The target was a response regulatory domain-containing protein from Candidatus Roizmanbacteria.

Target sequence: MSNHFALIIEPNDSLLVPYAHVHKNFITERQSSIQSALAILAQKHPDIVFISASYSISKIIDILDAVKNKSIETLIPVVFVVDLSHKISHIPGTSWGNKLAILSSISSISEYNSTLDRVFSAQ

Starting minibinder: SNIPYELRTPEQQREEDERIRMLLSAIARFLDAIEGIRQLKKAGKTGSEEYKSLLREKKGLKKEIVRLE

Predicted complex (target, then binder):
Amino acid sequence: MSNHFALIIEPNDSLLVPYAHVHKNFITERQSSIQSALAILAQKHPDIVFISASYSISKIIDILDAVKNKSIETLIPVVFVVDLSHKISHIPGTSWGNKLAILSSISSISEYNSTLDRVFSAQ
Amino acid sequence: SNIPYELRTPEQQREEDERIRMLLSAIARFLDAIEGIRQLKKAGKTGSEEYKSLLREKKGLKKEIVRLE
């Protein structure tokens, strides 16, 4: 798994994504605007997308639509990073299945690894 | 509400977590409806009941997204 590419989408003034965890599994590219993130999605094929919950709903929809259109055989996982969540939540009953997840900005490495196992599992 | 998440009661925190879960589910289903509409247009089936049903579903999901925002 050593050469997987992660796209990280978060504003410059909000550092919610747990970079220390993400750098262990992925080569990362960070974009602070939706337009630049969409440009990366047009040019490259990330293995996973982390997106901050701080963006407006319309911008989140634009990113999710672009990720769905970029996905070929299986959906590219998208992990929504939220500020100070009690628990990692599973998102039931979507066509995305296990490919859409929520992760706390203060998650432990164990919680982070569990999230990765889930979004990359075959189901 | 304007109270920081960490200062809310456990019940309020669970409500916010559920709102986020429901919002993401609604967005995912909204995108699925849009793709279905796209495919039916491409197939020339814009008069079908399936197409009309997806238009209604898309509209309902948009309202749900706005409500959960």

Every structure and change in binding described here was predicted by computation, and none was measured.

## L23Q and E69P

We begin with two replacements, L23Q in the binder's first helix and E69P at its tail. Both original residues rested against the target's Ile57. The variant was predicted to lose affinity, so the starting design remained the parent, the best design so far.

Neither new residue could be placed reliably. A polar glutamine may have suited that hydrophobic contact poorly, but its effect could not be separated from the proline's.

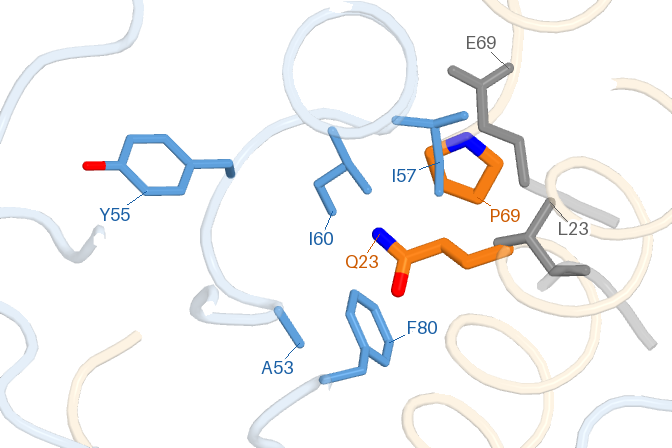
L23Q and E69P, with old side chains in gray, new ones in orange, and target residues including Ile57 and Phe80 in blue. Here and below, any dashes link polar atoms that lie close in one sampled model; a bond that most other predictions lack is treated as absent in the text.

## R21Y and R38D

Next came R21Y and R38D, both in helix 1. Arg21 lay against the target's Ser89 and Pro92, while Arg38 only grazed its Asp65 and Asn69. The computed verdict was an equivalent binder, and the parent stayed.

Tyr21 settled onto target Ile91 and Ile102, and Asp38 made no lasting contact. Both replacements may have been neutral, or their effects may have cancelled.

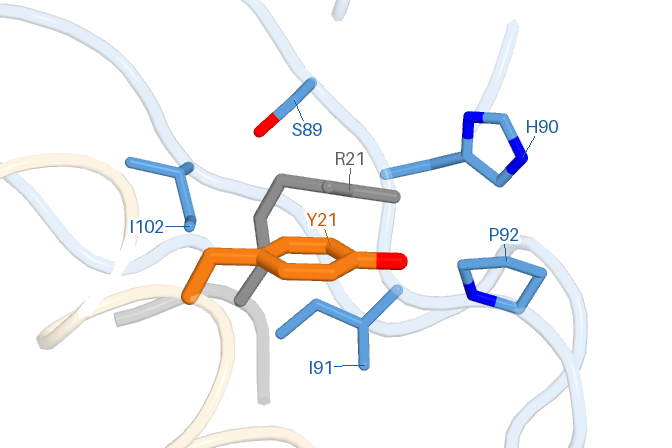
R21Y with target residues Ser89, Ile91, Pro92 and Ile102.

## I34R

Ile34, in helix 1, had no stable partner on the target. With I34R, modelled binding came out stronger than for the parent, and this variant took its place.

The arginine formed a salt bridge with the target's Asp65. Its length and positive charge probably engaged an acid that isoleucine could not.

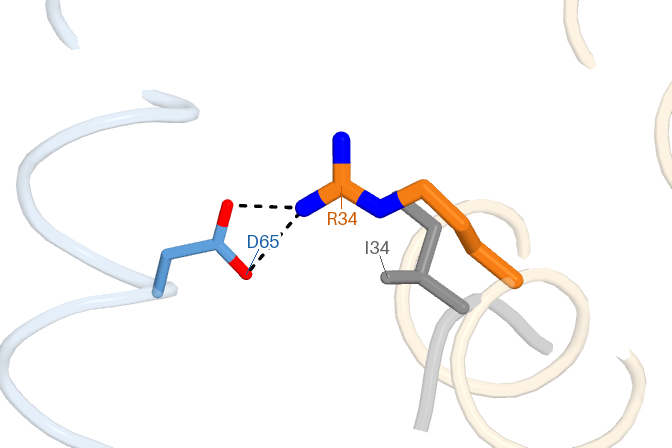
I34R with the target's Asp65.

## Y5S

Now to the binder's opening loop and Y5S. Tyr5 leaned on a target loop, at Leu84, Ser85 and His86. The replacement was predicted to preserve affinity and was not adopted.

Serine gave up that packing and hydrogen-bonded to target Asp83, which may have made up for the missing ring.

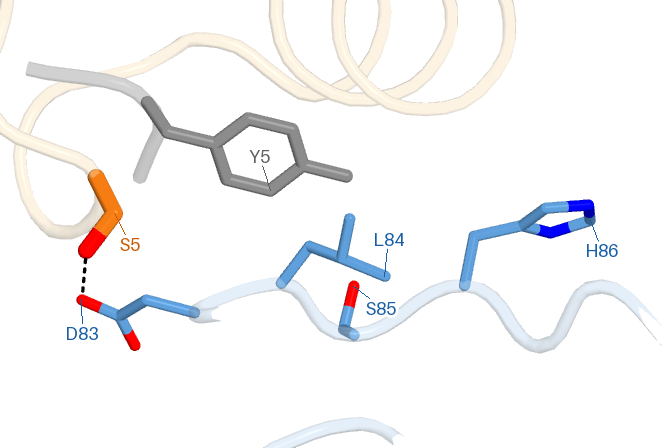
Y5S with target residues Asp83 through His86.

## I65L

I65L changed a residue in helix 2 that just brushed the target's Ile57. The prediction was an equivalent binder, leaving the parent in place.

Leucine sat more fully against that isoleucine, but exchanging such similar hydrophobic side chains apparently mattered little.

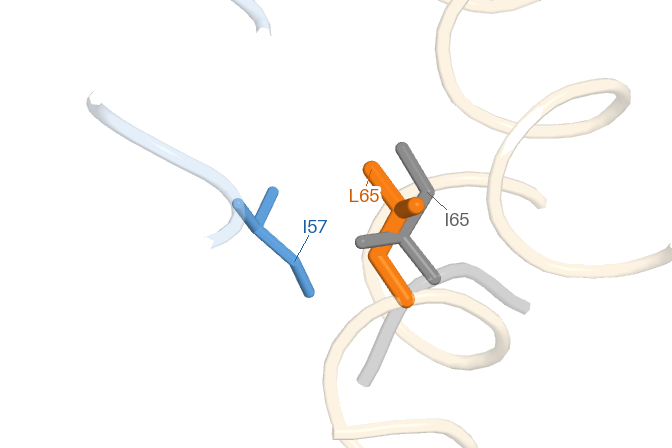
I65L with the target's Ile57.

## D32E

Back in helix 1, Asp32 held a salt bridge to the target's Lys68 and hydrogen bonds to the backbone and side chain of its Ser95. With D32E, computed binding came out weaker, so the parent was kept.

Glutamate retained both hydrogen bonds and pressed against target Thr94 and Ser95, but the salt bridge disappeared. Since the charge was unchanged, the extra carbon likely made for a poorer fit.

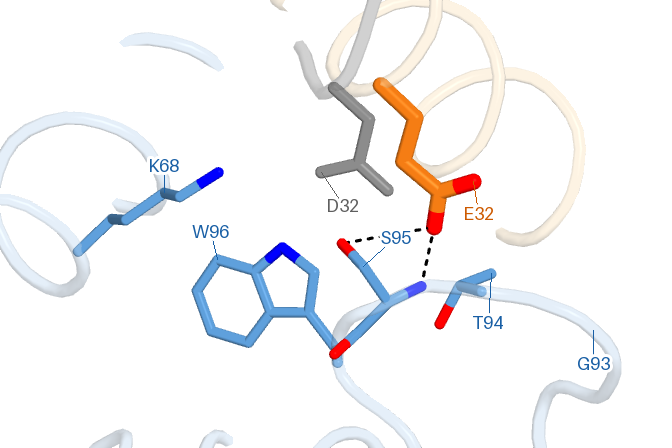
D32E with target residues Lys68, Thr94 and Ser95.

## E35R

About one helical turn along, E35R reversed the charge of a residue with no consistent target contact. The variant was predicted to enhance affinity greatly and became the parent, carrying I34R with it.

Arg35 reached three residues on a target helix, forming a salt bridge with Asp65, hydrogen-bonding to Asn69 and lying along Lys68. Those gains presumably outweighed both the nearby positive charge of that lysine and the loss of binder Asp32's backbone bond to target Ser95.

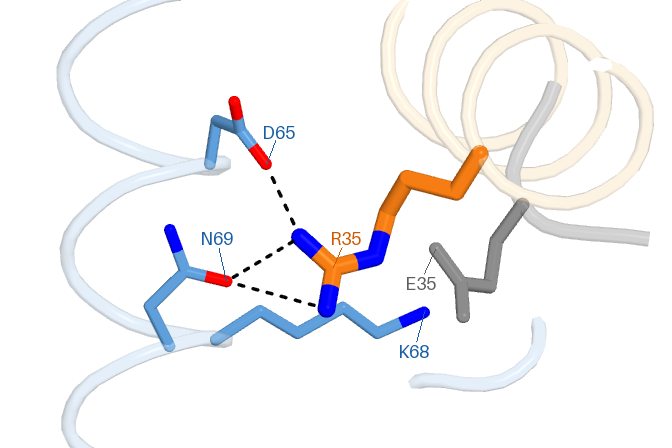
E35R with target residues Asp65, Lys68 and Asn69.

## E18V

E18V replaced another helix 1 glutamate that lacked a regular target partner. The modelled verdict was an impaired binder, and the parent stood.

Valine found no partner either, so contacts did not explain the loss. One possibility is that valine, which branches close to the backbone, supported the helix less well.

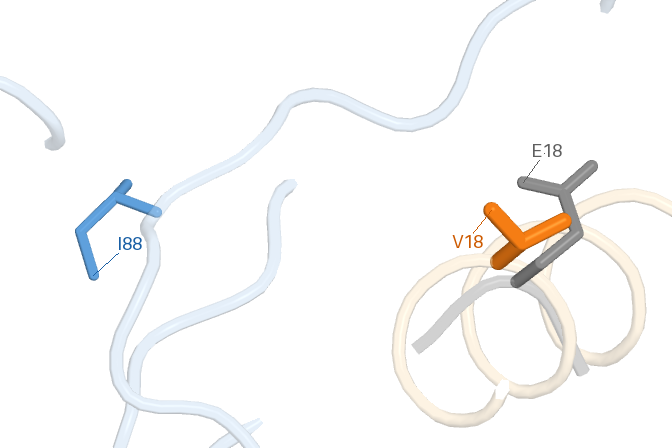
E18V with the target's Ile88.

## D17L

Its neighbour Asp17 touched the target's Ile88. With D17L, predicted binding came out about equal to the parent's, and the aspartate stayed.

Leucine spread across target Leu84, His86, Ser89 and Ile102, and the binder's Gln13 gained hydrogen bonds to target Ser85. Meanwhile, binder Tyr5 lost its packing against His86. The interface seems to have been rearranged without net benefit.

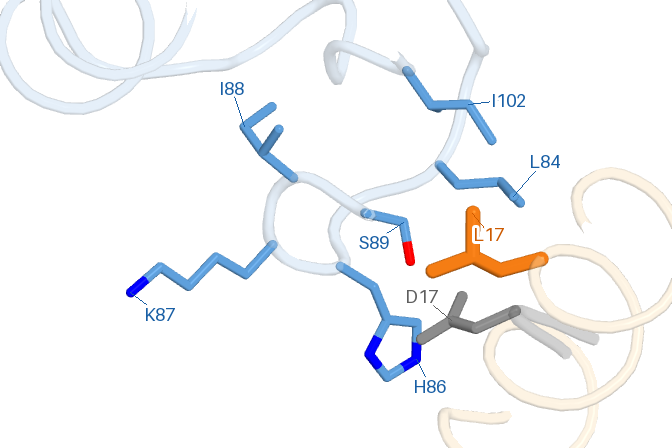
D17L with target residues Leu84, His86, Ile88, Ser89 and Ile102.

## L31V

L31V shortened a helix 1 side chain that met the target's Leu64 and Asp65. This variant was computed to raise affinity and became the parent.

Valine kept both contacts and added target Ile61, which the binder's Ile27 released. Nearby, binder Arg35 gained a hydrogen bond to the backbone of Asp65, and its charge no longer sat close to target Lys68. The smaller side chain may have let the two helices settle together better.

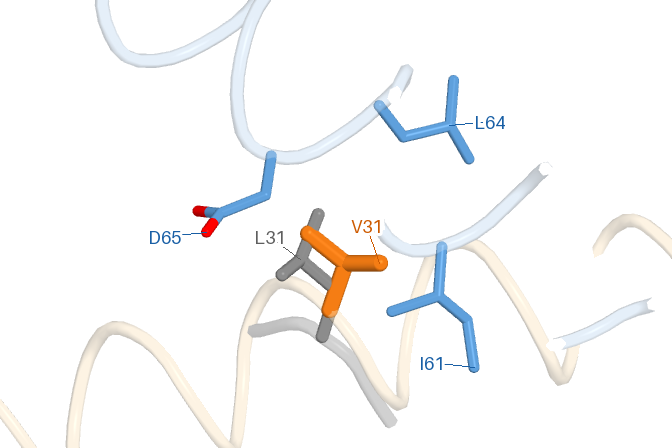
L31V with target residues Ile61, Leu64 and Asp65.

## F30T and E69R

This variant paired F30T in helix 1 with E69R at the tail. Phe30 contacted the target's Ile61, and Glu69 its Ile57. The predicted verdict was a comparable binder, and neither replacement was retained.

Both new residues kept the same partners despite very different chemistry. That suggested tolerant positions, although opposing effects could not be excluded.

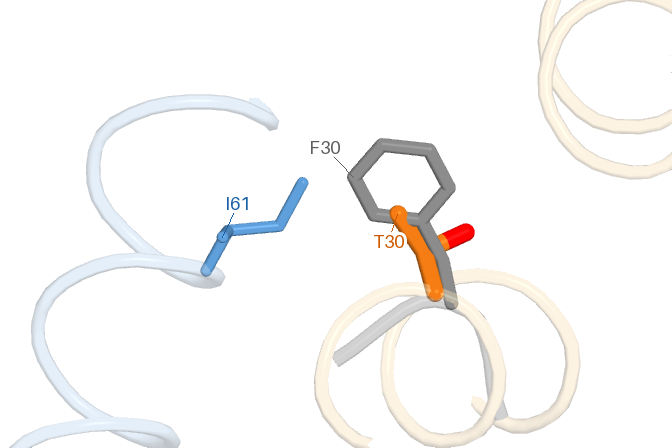
F30T with the target's Ile61.

## D17E

In the current parent, helix 1's Asp17 hydrogen-bonded to the target's Ser85 and touched its Ile88. With D17E, modelled binding came out roughly level, so the parent was unchanged.

Glutamate hydrogen-bonded to target His86 instead, while contacting Leu84 and Ile88 in the same loop. It probably traded one polar interaction for another of similar value.

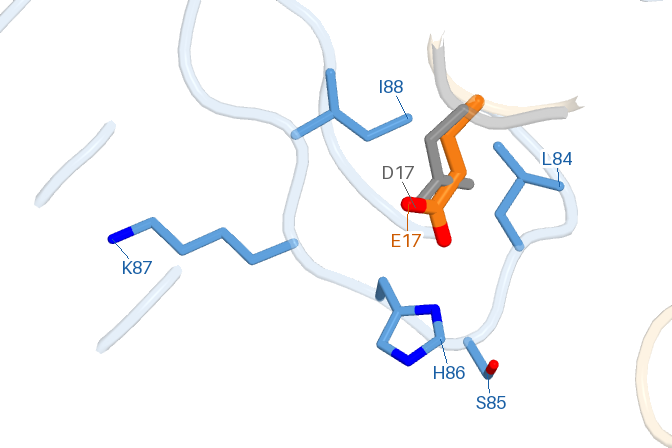
D17E with target residues Leu84 through Ile88.

## R21Y and R29K

Two helix 1 arginines changed together in R21Y and R29K. Arg21 lay across the target's His90, Ile91 and Pro92, while Arg29 skimmed its Gly93 and Thr94. The pair was predicted to enhance affinity, and both passed into the new parent.

Tyr21 nestled against target Lys87, Ser89 and Ile102, while Lys29 stayed peripheral. The binder's Tyr5 and Asp17 both gained hydrogen bonds to the backbone of target His86. A better fit along that loop was a plausible cause, but neither replacement was tested alone, and R21Y had brought no predicted gain alongside R38D in an earlier parent.

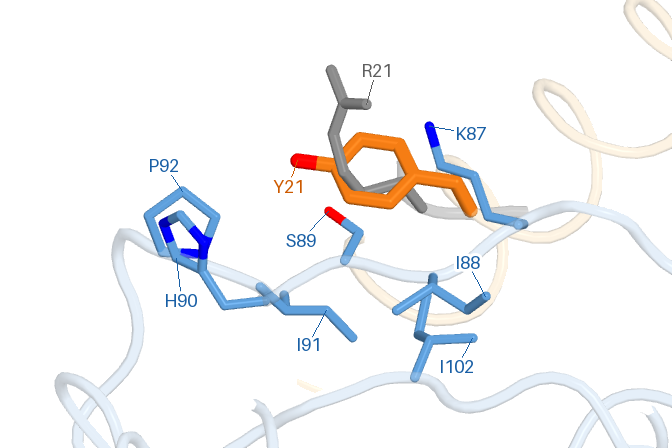
R21Y with target residues Lys87 through Pro92 and Ile102.

## E18Q

By now, Glu18 in helix 1 formed a salt bridge with the target's Lys87, and E18Q removed its charge. The computed verdict was an equivalent binder, so glutamate remained.

Glutamine had no persistent target contact. Perhaps the bridge was worth little, as is common near solvent, or binder Tyr21's added contact with target Ile91 compensated.

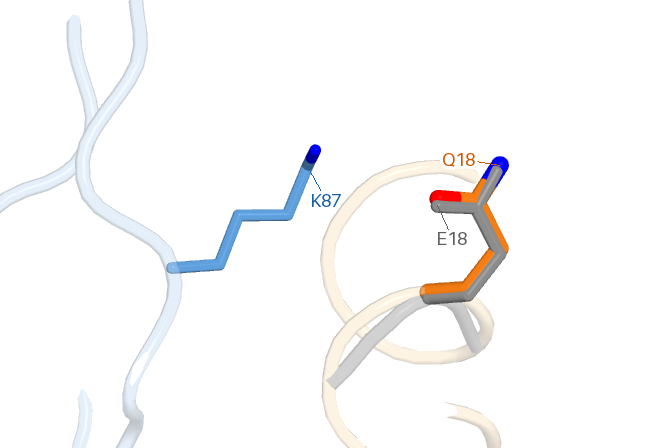
E18Q with the target's Lys87.

## V31T

Val31, in helix 1, sat against the target's Ile61 and Leu64. With V31T, predicted binding came out weaker than for the parent, which was retained.

Threonine touched target Leu64 and Asp65 but lost Ile61. It has nearly valine's shape, with a hydroxyl replacing one methyl group, so the likely cost was polarity on a hydrophobic patch.

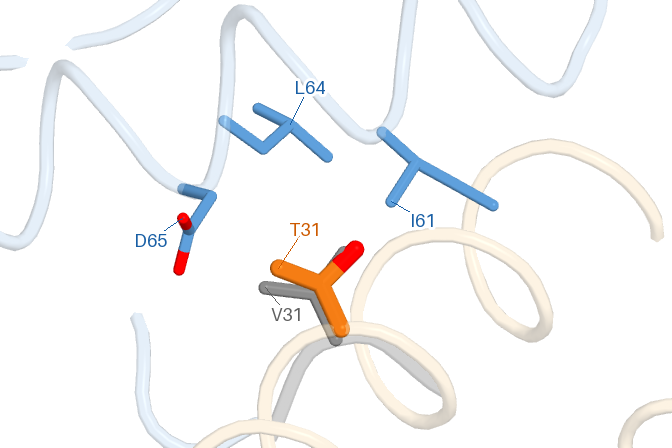
V31T with target residues Ile61, Leu64 and Asp65.

## D17Y and D32Q

D17Y and D32Q removed two acids from helix 1. Asp17 hydrogen-bonded to the target's Ser85 and His86 backbone and touched its Lys87. Asp32 rested on target Thr94 and Ser95, bonding twice to the serine. The variant was predicted to lower affinity sharply and was dropped.

Tyr17 lay against target Leu84, His86 and Ile102 without those hydrogen bonds. Gln32 bonded to target Lys68 and Ser95 but missed the serine's backbone. Disturbing two polar anchors at once may explain the loss, though neither replacement could be blamed individually.

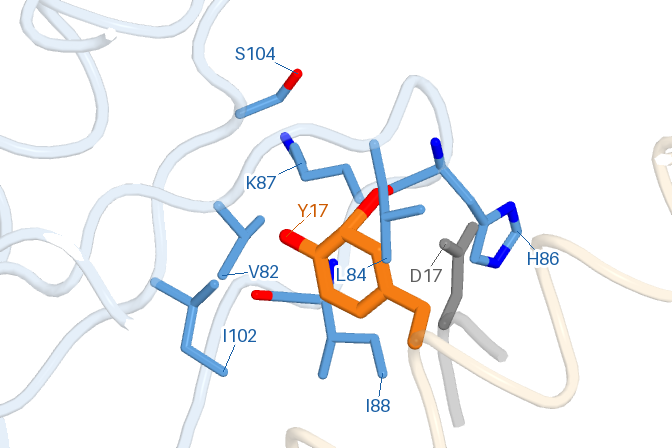
D17Y with target residues Leu84, His86, Lys87 and Ile102.

## R38K

R38K altered a residue late in helix 1 that now formed a salt bridge with the target's Asp65. The modelled verdict was an equivalent binder, and arginine stayed.

Lysine did not maintain any target contact. The bridge may have been dispensable because the binder's Arg35 already engaged the same acid.

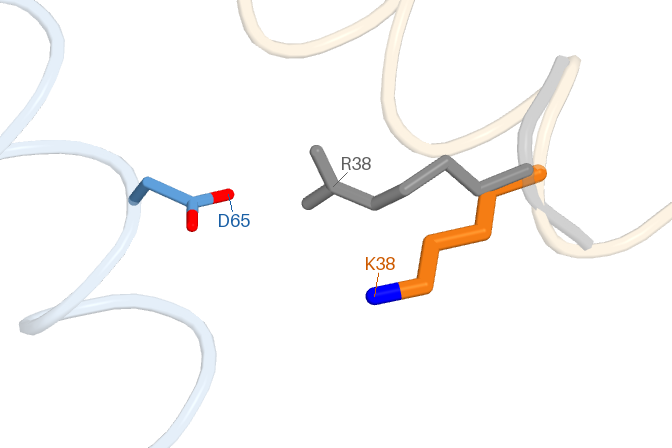
R38K with the target's Asp65.

## What the predictions favored

The best design carried R21Y, R29K, L31V, I34R and E35R. It had a confidently modelled interface and was predicted to bind far better than the starting design.

Final sequence: SNIPYELRTPEQQREEDERIYMLLSAIAKFVDARRGIRQLKKAGKTGSEEYKSLLREKKGLKKEIVRLE

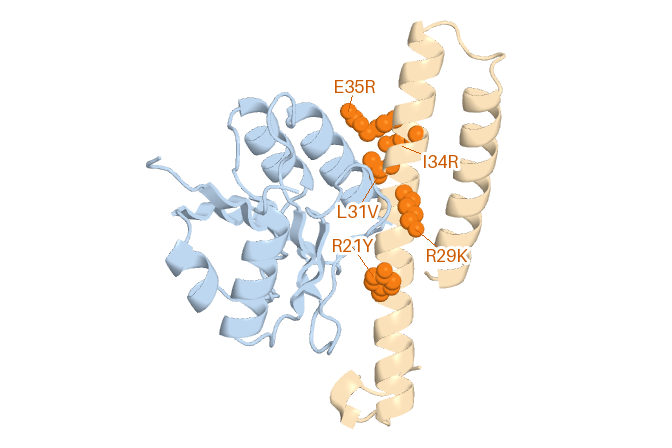
The final complex, with the target in pale blue, the binder in pale orange and side chains that differ from the start as orange spheres.

So what did this target want? The predictions favored a helix with a hydrophobic middle. Binder Ile20 and Leu24 covered the target's Ala53, Phe80, Val82 and Ile102, while binder Ile27, Phe30 and Val31 met its Ile57, Ile61 and Leu64. Position 31 did best with a small, nonpolar side chain.

Toward one end, they favored arginine facing the target's Asp65, above all at binder position 35. Arginine at 34 also helped when introduced, although its bridge was not among the final contacts. Position 32 did best as a short aspartate bonding to target Ser95.

Toward the other end, binder Tyr5, Asp17 and Tyr21 held the target loop from Leu84 to Ser89. This region was more forgiving, accepting serine at 5 and leucine or glutamate at 17, and tyrosine at 21 was favored only together with lysine at 29.

The predictions argued against threonine at 31, glutamate at 32 and valine at 18, and against the pairs L23Q with E69P and, especially, D17Y with D32Q.